The target is protein HRI1 from the leotiomyceta fungi, and the sequence used here may be just one domain of it.

Target sequence: MASQVVQRISVRWLPEPAYEDTNTIALNVGGYFIDFRVEKESQAIQWSRAGERILLKDDPPTYRWTHIIDSLDLTVPDEAYFNKLSNGDDIEIGSTPCPHKDGAVTEYEEVWRDITPKPLNASSWILQSQDGMTFVGKVGNVYLAIKKGADGSFLARKDTLNFSSNSWENVFRFDNASVLPRADDAIKAVEAAGRDLDRGSSLQIGEDGFIVRAFKK

The site combines loops and strands. One loop runs from Leu72 to Val76, a second stretch runs from Pro97 through Asp102 to Val105, and a largely polar patch spans Glu39 to Gln46. Facing them is a helical minibinder of 66 residues.

Starting binder: MTLEEKYAALEKKRDDAKAKLKKHLDDNAGTDPDNMLVNQIKEMLIMIIHAAQANMALLAKKIAAQ

Computed backbone of the complex, before any changes:
């Protein structure tokens, strides 16, 4: 499966009109994902999680998402299918309890745009810390790191590659995100581990041990 | 709305969600415990209850400080 950075363009709870109150991106690498949804107005994390993105069938493409870590402590997987829109975006279609309808099961649509740089000139990966509570990942010009602390706190950072300066910049942080690996440090560690990384390989980023959950050249 | 009226509205929301949760669990007592939708509804109702309780606690501090 191709590695992706996808941006949510809109969400719609049928029959209500579509809207977008967040800056939302997700990284998909192999069978793993990191999802990152930041409220436009408050800059708070609306919802962020990492887990497995499992293909259930091809036609229409139907997936299950799990919650290995989740900022809202949700644990129950969700499922949805996708269709291609004429402009090339993907529409995710599912049914789930709707928060603003007191949990009434409501059909929803999410429109996603693939913003993955083409061609991909470097590896894509998702790593999980040894204690299981931190995920870091990179696809193209986007790096995400998220952590669920033992005290229930949630830490998050997003770094992006500035193409004109060819340097990684921190463009978002939530809470004490300085404890999360920087893109530069994580990338250096992955490159130092070499070309033989595969699922289950171990590596160090600073003082922290990580396990490769997904890796694509 | 006054702080006291906001608090009462949250209290009603909490209690309504608690009642819906009890009914949901009772209605689905014989259902497969791994049923995805049944469990999603359960998690959503619990989240609604906890959010209302957290907001009520904040309002109670503000009311006490008036």
């Amino acid at each position: 499966m191709a590695s992706q950075v996808v941006q949510r363009i809109s969400v719609r709870w049928l029959p209500e009109p579509a809207y977008e109150d967040t800056n939302t991106i997700a990284l998909n690498v192999g069978g793993y994902f990191i999802d990152f949804r930041v409220e436009k107005e408050s800059q708070a994390i609306q919802w962020s999680r990492a887990g497995e993105r499992i293909l259930l069938k091809d036609d229409p493409p139907t997936y299950r998402w799990t919650h290995i870590i989740d900022s809202l402590d949700l644990t129950v997987p969700d499922e949805a299918y996708f269709n291609k829109l004429s402009n090339g975006d993907d529409i995710e279609i599912g049914s789930t309890p709707c928060p603003h309808k007191d949990g009434a099961v409501t059909e929803y649509e999410e429109v996603w745009r693939d913003i993955t740089p083409k061609p991909l000139n470097a590896s894509s990966w998702i790593l999980q810390s040894q204690d299981g509570m931190t995920f870091v990942g990179k696809v193209g010009n986007v790096y995400l790191a998220i952590k669920k602390g033992a005290d229930g706190s949630f830490l998050a950072r997003k770094d992006t590659l500035n193409f004109s300066s060819n340097s990684w910049e921190n463009v978002f942080r939530f809470d004490n995100a300085s404890v999360l690996p920087r893109a530069d440090d994580a990338i250096k560690a992955v490159e130092a581990a070499g070309r033989d990384l595969d699922r289950g390989s171990s590596l160090q980023i600073g003082e922290d041990g990580f396990i490769v959950r997904a890796f694509k050249k | 709305m006054t702080l006291e009226e906001k608090y009462a509205a949250l209290e009603k929301k909490r209690d309504d969600a608690k009642a819906k949760l009890k009914k949901h669990l009772d209605d689905n007592a014989g259902t497969d415990p791994d049923n995805m939708l049944v469990n999603q509804i359960k998690e959503m109702l619990i989240m609604i209850i906890h959010a209302a309780q957290a907001n009520m606690a904040l309002l109670a501090k503000k009311i006490a400080a008036q």

All structures and outcomes here are computed rather than measured, with each replacement's effect inferred from how a structure prediction rates the interface. Each candidate is built on, and compared with, the best design so far, called the template.

The first candidate is K20Y, in helix 1, where the binder's Lys20 forms a salt bridge with the target's Asp102. The result is a predicted loss. The binder cannot be placed reliably, perhaps because tyrosine has no positive charge to offer the aspartate.

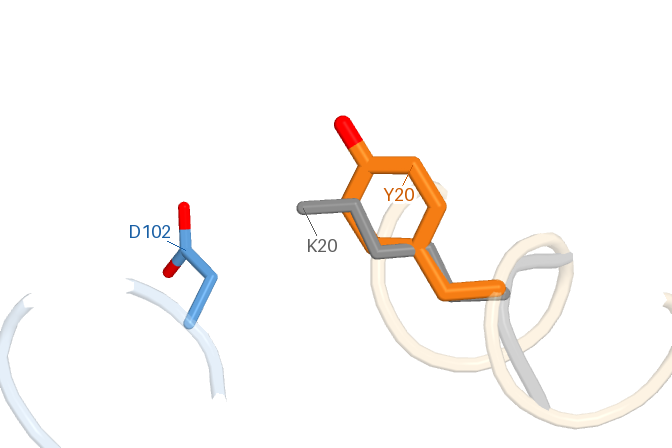
K20Y overlaid on the template's pose near Asp102, with the old side chain gray, the new one orange and target residues blue. Here and below, any dashes link polar atoms that lie close in one sampled model; the description keeps to bonds found in a majority of the models.

L37G removes a helix 2 side chain that rests against the target's Val105. This candidate ranks worse, and its docking is uncertain. Glycine gives up hydrophobic surface and may also loosen the helix.

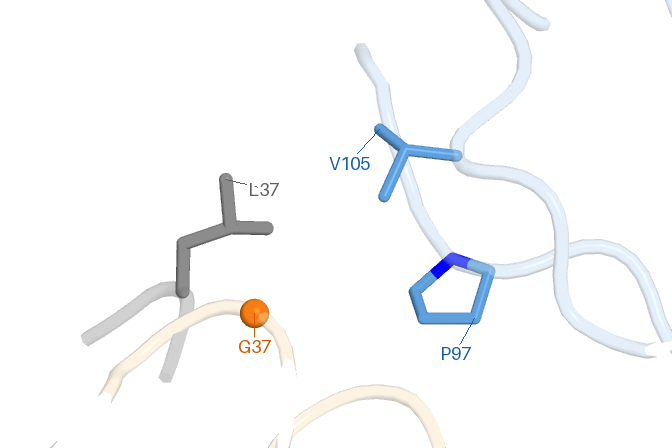
L37G beside the target's Pro97 and Val105.

M36L, Q40A and I41L come together in helix 2. Met36 lies along the target's Pro77, Asp78 and Glu79; Gln40 touches its Val76 and Pro97 and hydrogen-bonds to its Pro77 backbone; Ile41 meets its Pro97 and Val105. The combination is expected to reduce affinity. No dependable pose emerges, and the loss cannot be assigned to any one replacement.

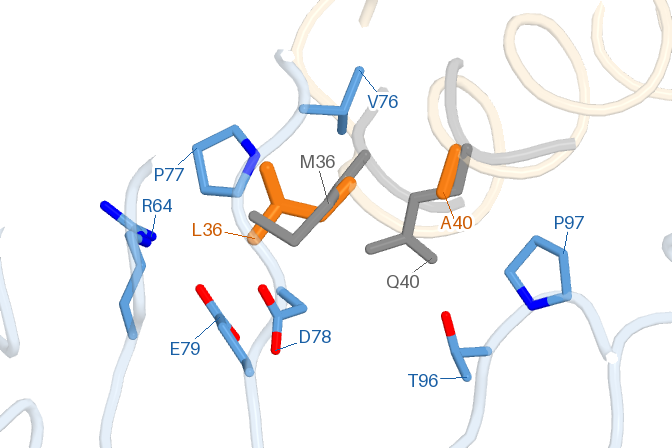
M36L and Q40A with target residues including Val76 to Glu79 and Pro97.

E43H replaces a helix 2 glutamate that sits against the target's Leu74 and Val76, hydrogen-bonding to the Thr75 side chain and the backbone of Thr75 and Val76. It ranks worse, leaving the binder's position unclear. A carboxylate is a good acceptor for backbone NH groups, and histidine is probably a poor substitute.

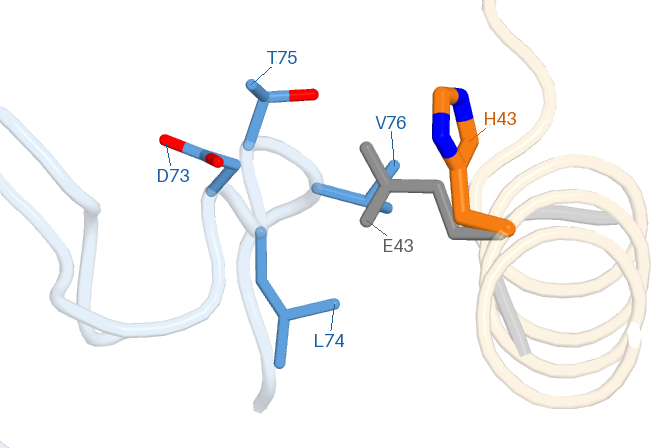
E43H overlaid on the template's pose beside target residues Asp73 to Val76.

Q40F puts an aromatic ring in place of the glutamine that contacts the target's Val76, Pro97 and Pro77 backbone. A predicted loss follows, with no trustworthy pose. Phenylalanine cannot make the amide's hydrogen bond and may be too bulky here.

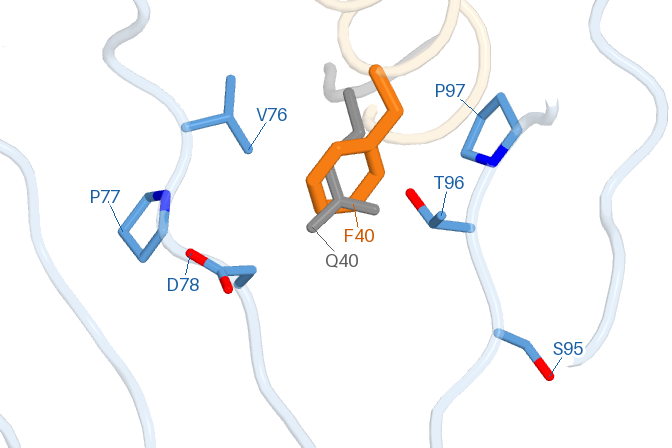
Q40F among the target's Val76, Pro77 and Pro97.

N39S shortens a helix 2 residue that leans on the target's Val76. Affinity is expected to fall. The model cannot settle on a placement, but serine may simply be too short to reach the valine.

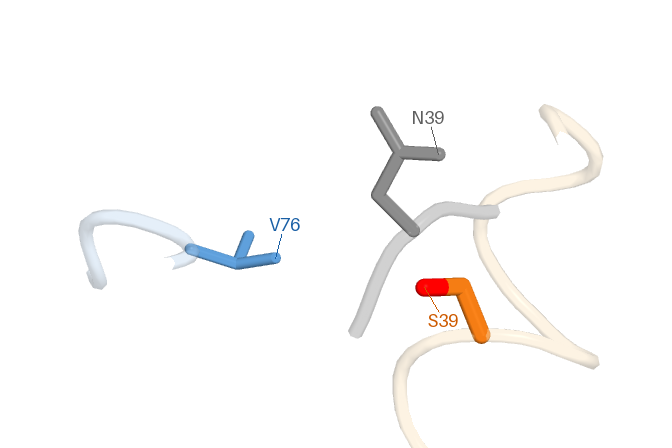
N39S next to the target's Val76.

M36L now appears alone, changing the methionine that lies along the target's Pro77 to Glu79. It brings a large predicted gain and becomes the template. Leu36 only grazes the target's Val76, but the whole binder shifts: its Met44, Ile46 and Met47 pick up the target's Cys98, Leu74 and Trp47, respectively. Meanwhile Leu37 eases off the target's Val105, and Gln40 leaves the target's Val76 and Pro77. The shorter side chain may let helix 2 settle into a better position. The earlier triple's loss therefore seems to involve Q40A, I41L or both.

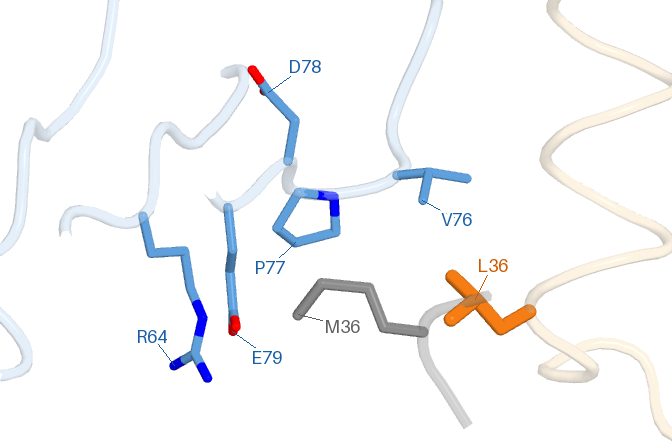
M36L with the target's Arg64 and Val76 to Glu79.

Farther along helix 2, A54P replaces an alanine in faint contact with the target's Ala44. The candidate ranks better and is carried forward. Pro54 only brushes the target's Ala44, Ile45 and Phe174. Elsewhere, binder His50 gains hydrogen bonds to the target's Asp73 and Leu72 backbone, and Glu43 closes against the target's Thr75, while Met47 loses the target's Trp47. Proline usually disrupts helices, but here a small bend may bring His50 toward the loop.

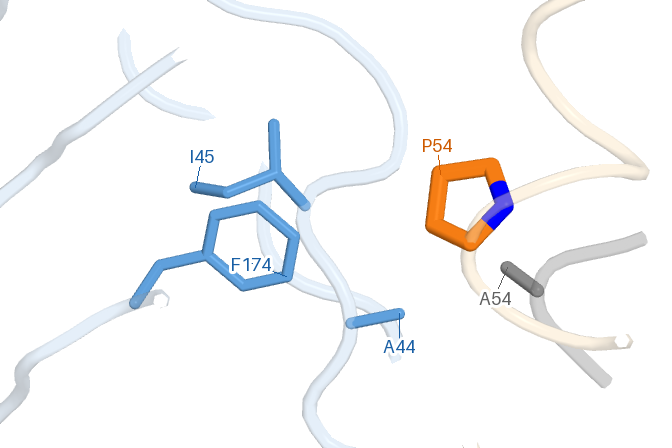
A54P near the target's Ala44, Ile45 and Phe174.

I48Y enlarges a helix 2 residue that, in this template, rests on the target's Pro99. The predicted loss is large. Tyrosine still reaches Pro99, but binder Asn55 loses its hydrogen bonds to the target's Glu39 and Ser42, suggesting that the ring nudges the helix out of place.

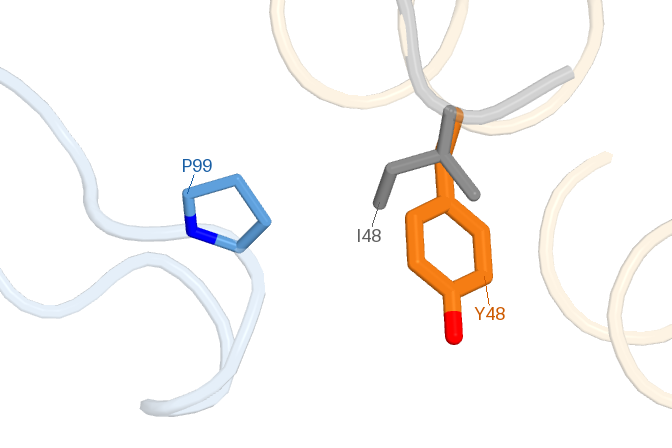
I48Y beside the target's Pro99.

N55Y changes that same helix 2 asparagine, the partner of the target's Glu39 and Ser42. It ranks far worse, and no reliable complex is predicted. This polar patch probably suits a compact amide better than a long aromatic side chain.

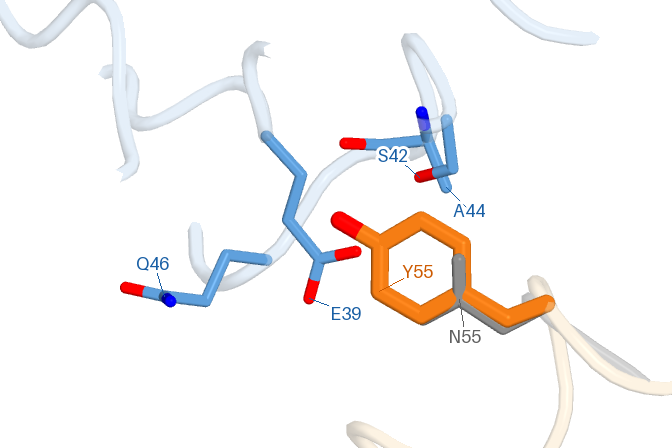
N55Y overlaid on the template's pose near the target's Glu39, Ser42, Ala44 and Gln46.

The next candidate combines K20E, L36V and L58K. Lys20 pairs with the target's Asp102, Leu36 grazes its Val76, and Leu58, in helix 2, covers its Ala44. Together they are expected to reduce affinity sharply, and the pose becomes uncertain. Repulsion between Glu20 and the target's Asp102 is plausible, though the replacements are not separated here.

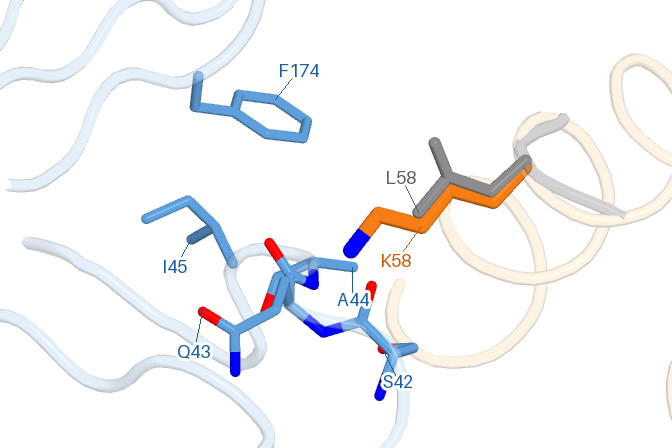
L58K with target residues Ser42 to Ile45 and Phe174.

L25E, E43D and A51I also arrive as a set. Leu25, in helix 1, has no consistent target contact; Glu43 holds the target's Leu74 to Val76; Ala51, in helix 2, just reaches its Gln46 and Leu72. This is a predicted gain, and all three enter the template. Glu25 still has no lasting contact. Asp43 keeps the backbone hydrogen bonds and the contacts with Leu74 and Val76, but gives up the packing and side-chain bond with Thr75. Ile51 now fits against Gln46 and Leu72. Better filling or a less flexible acid could help, but neither is tested alone.

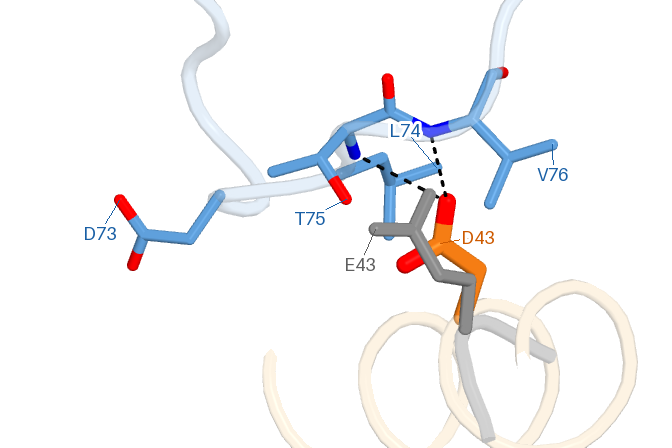
E43D alongside target residues Asp73 to Val76.

K20M swaps the lysine paired with the target's Asp102 for a neutral chain of similar shape. It ranks far worse, with no convincing placement. Taken with tyrosine and glutamate at this position, methionine suggests that the positive charge is what matters.

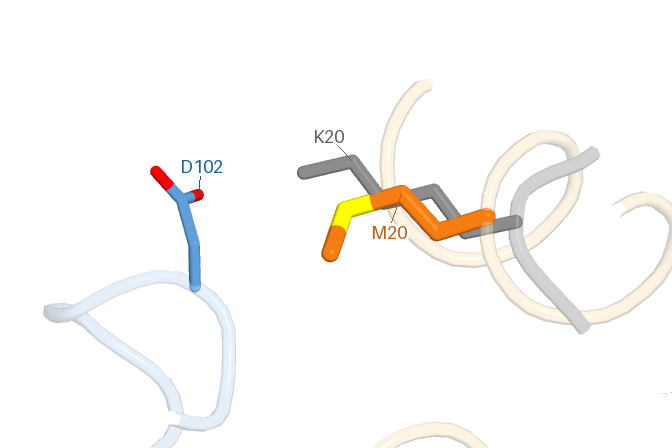
K20M near the target's Asp102.

D43S removes the carboxylate from the residue bonded to the target's Thr75 and Val76 backbone. A large predicted loss results. Ser43 keeps only its contact with the target's Leu74, probably lacking the reach and charge to hold the loop. The binder's Asn39 and Pro54 gain some packing, but its Lys6 loses a salt bridge to the target's Glu41, and its Met47 and His50 also give up loop contacts.

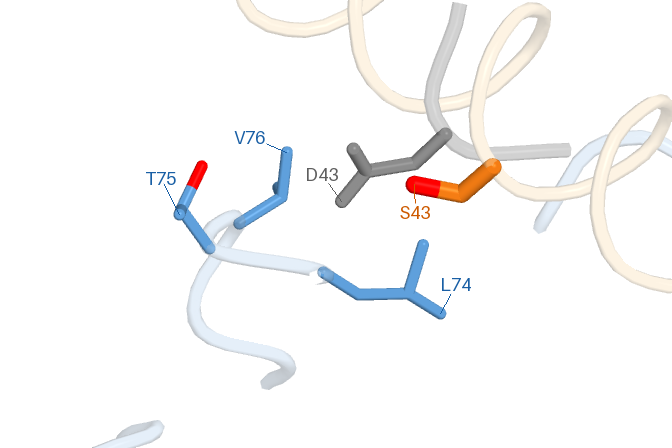
D43S with the target's Leu74, Thr75 and Val76.

L36Y, Q40I and M47V all alter helix 2, where Leu36 skims the target's Val76, Gln40 meets its Pro97, and Met47 lies across its Leu72 and Leu74. Expected affinity drops steeply, and the docking is unresolved. Beta-branched isoleucine and valine may suit the helix less well, but no single replacement can be blamed.

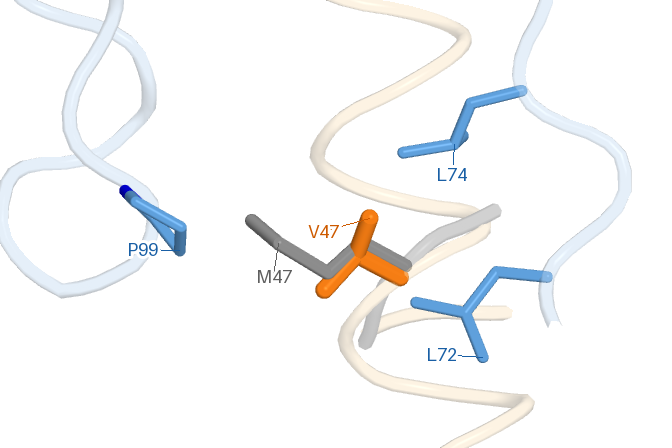
M47V with the target's Leu72, Leu74 and Pro99.

L37A trims a leucine that now only brushes the target's Pro97 and Val105. The ranking is essentially unchanged, so the template keeps leucine. Ala37 makes no persistent contact, and binder Met44 slips off the target's Cys98. The leucine seems dispensable in this pose; glycine's earlier loss may reflect its flexibility or the different starting pose.

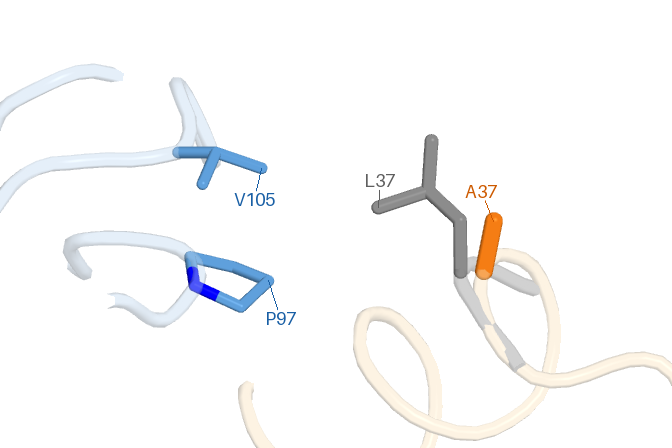
L37A beside the target's Pro97 and Val105.

Q40Y replaces the glutamine resting on the target's Pro97. It is expected to reduce affinity greatly, and it yields no credible pose. Gln40 had already lost its backbone hydrogen bond, so crowding is the likelier explanation shared by tyrosine and phenylalanine.

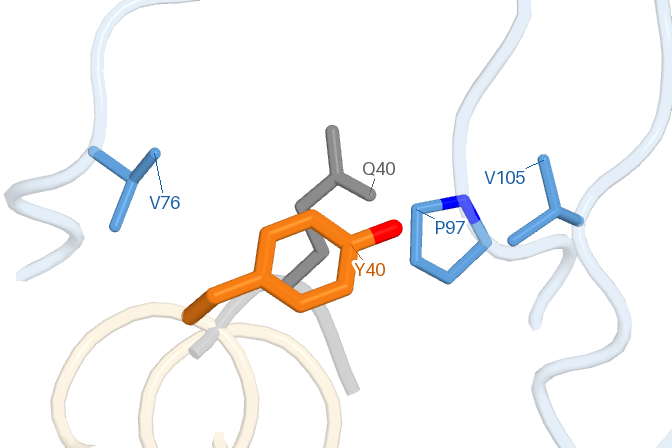
Q40Y with the target's Val76, Pro97 and Val105.

D43Y puts a ring where aspartate touches the target's Leu74 and Val76 and bonds to the loop backbone. This candidate ranks far worse. Tyr43 keeps those interactions and adds a hydrogen bond to the target's Thr75, so its own contacts do not explain the result. Elsewhere, binder Ile46 moves from the target's Leu74 to Leu72, Met47 leaves Leu74, and Lys6 loses its salt bridge, although Asn39 and Pro54 gain packing. The bulkier, uncharged residue may unsettle the wider fit.

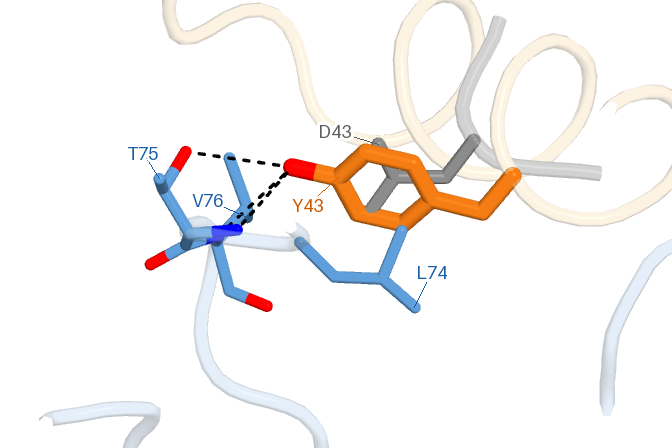
D43Y with the target's Leu74, Thr75 and Val76.

The best design overall carries L25E, M36L, E43D, A51I and A54P. It ranks far better than the start, and its interface is predicted with confidence.

Final binder: MTLEEKYAALEKKRDDAKAKLKKHEDDNAGTDPDNLLVNQIKDMLIMIIHIAQPNMALLAKKIAAQ

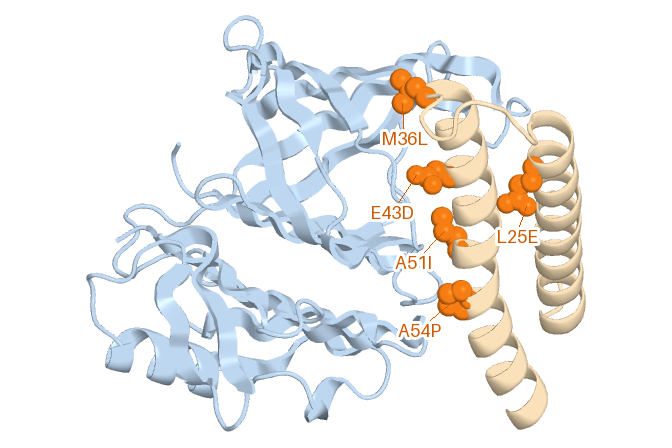
The final complex, with the target pale blue, the binder pale orange and the side chains that differ from the start as orange spheres.

The predictions favor a binder that lays a hydrophobic helix face across the site. The binder's Ile41, Met44 and Ile48 cover the target's Pro97 to Pro99, its Ile46, Met47 and Ile51 gather around the target's Leu72 and Leu74, and its Leu58 meets the target's Ala44. Polar anchors surround that face: a positive charge at binder position 20 for the target's Asp102, an acid at 43 for its Thr75 and Val76 backbone, and a small amide at 55 for its Glu39 and Ser42. The binder's Lys6 and His50 add modelled polar contacts, though neither is varied.

The predictions also prefer leucine to methionine at binder position 36 and proline to alanine at 54, apparently for how they seat the helix, while 37 tolerates alanine in the final pose. They argue against removing the charge at 20 or 43, introducing aromatic rings at 40, 43, 48 or 55, and, at least in the starting pose, using glycine at 37 or serine at 39.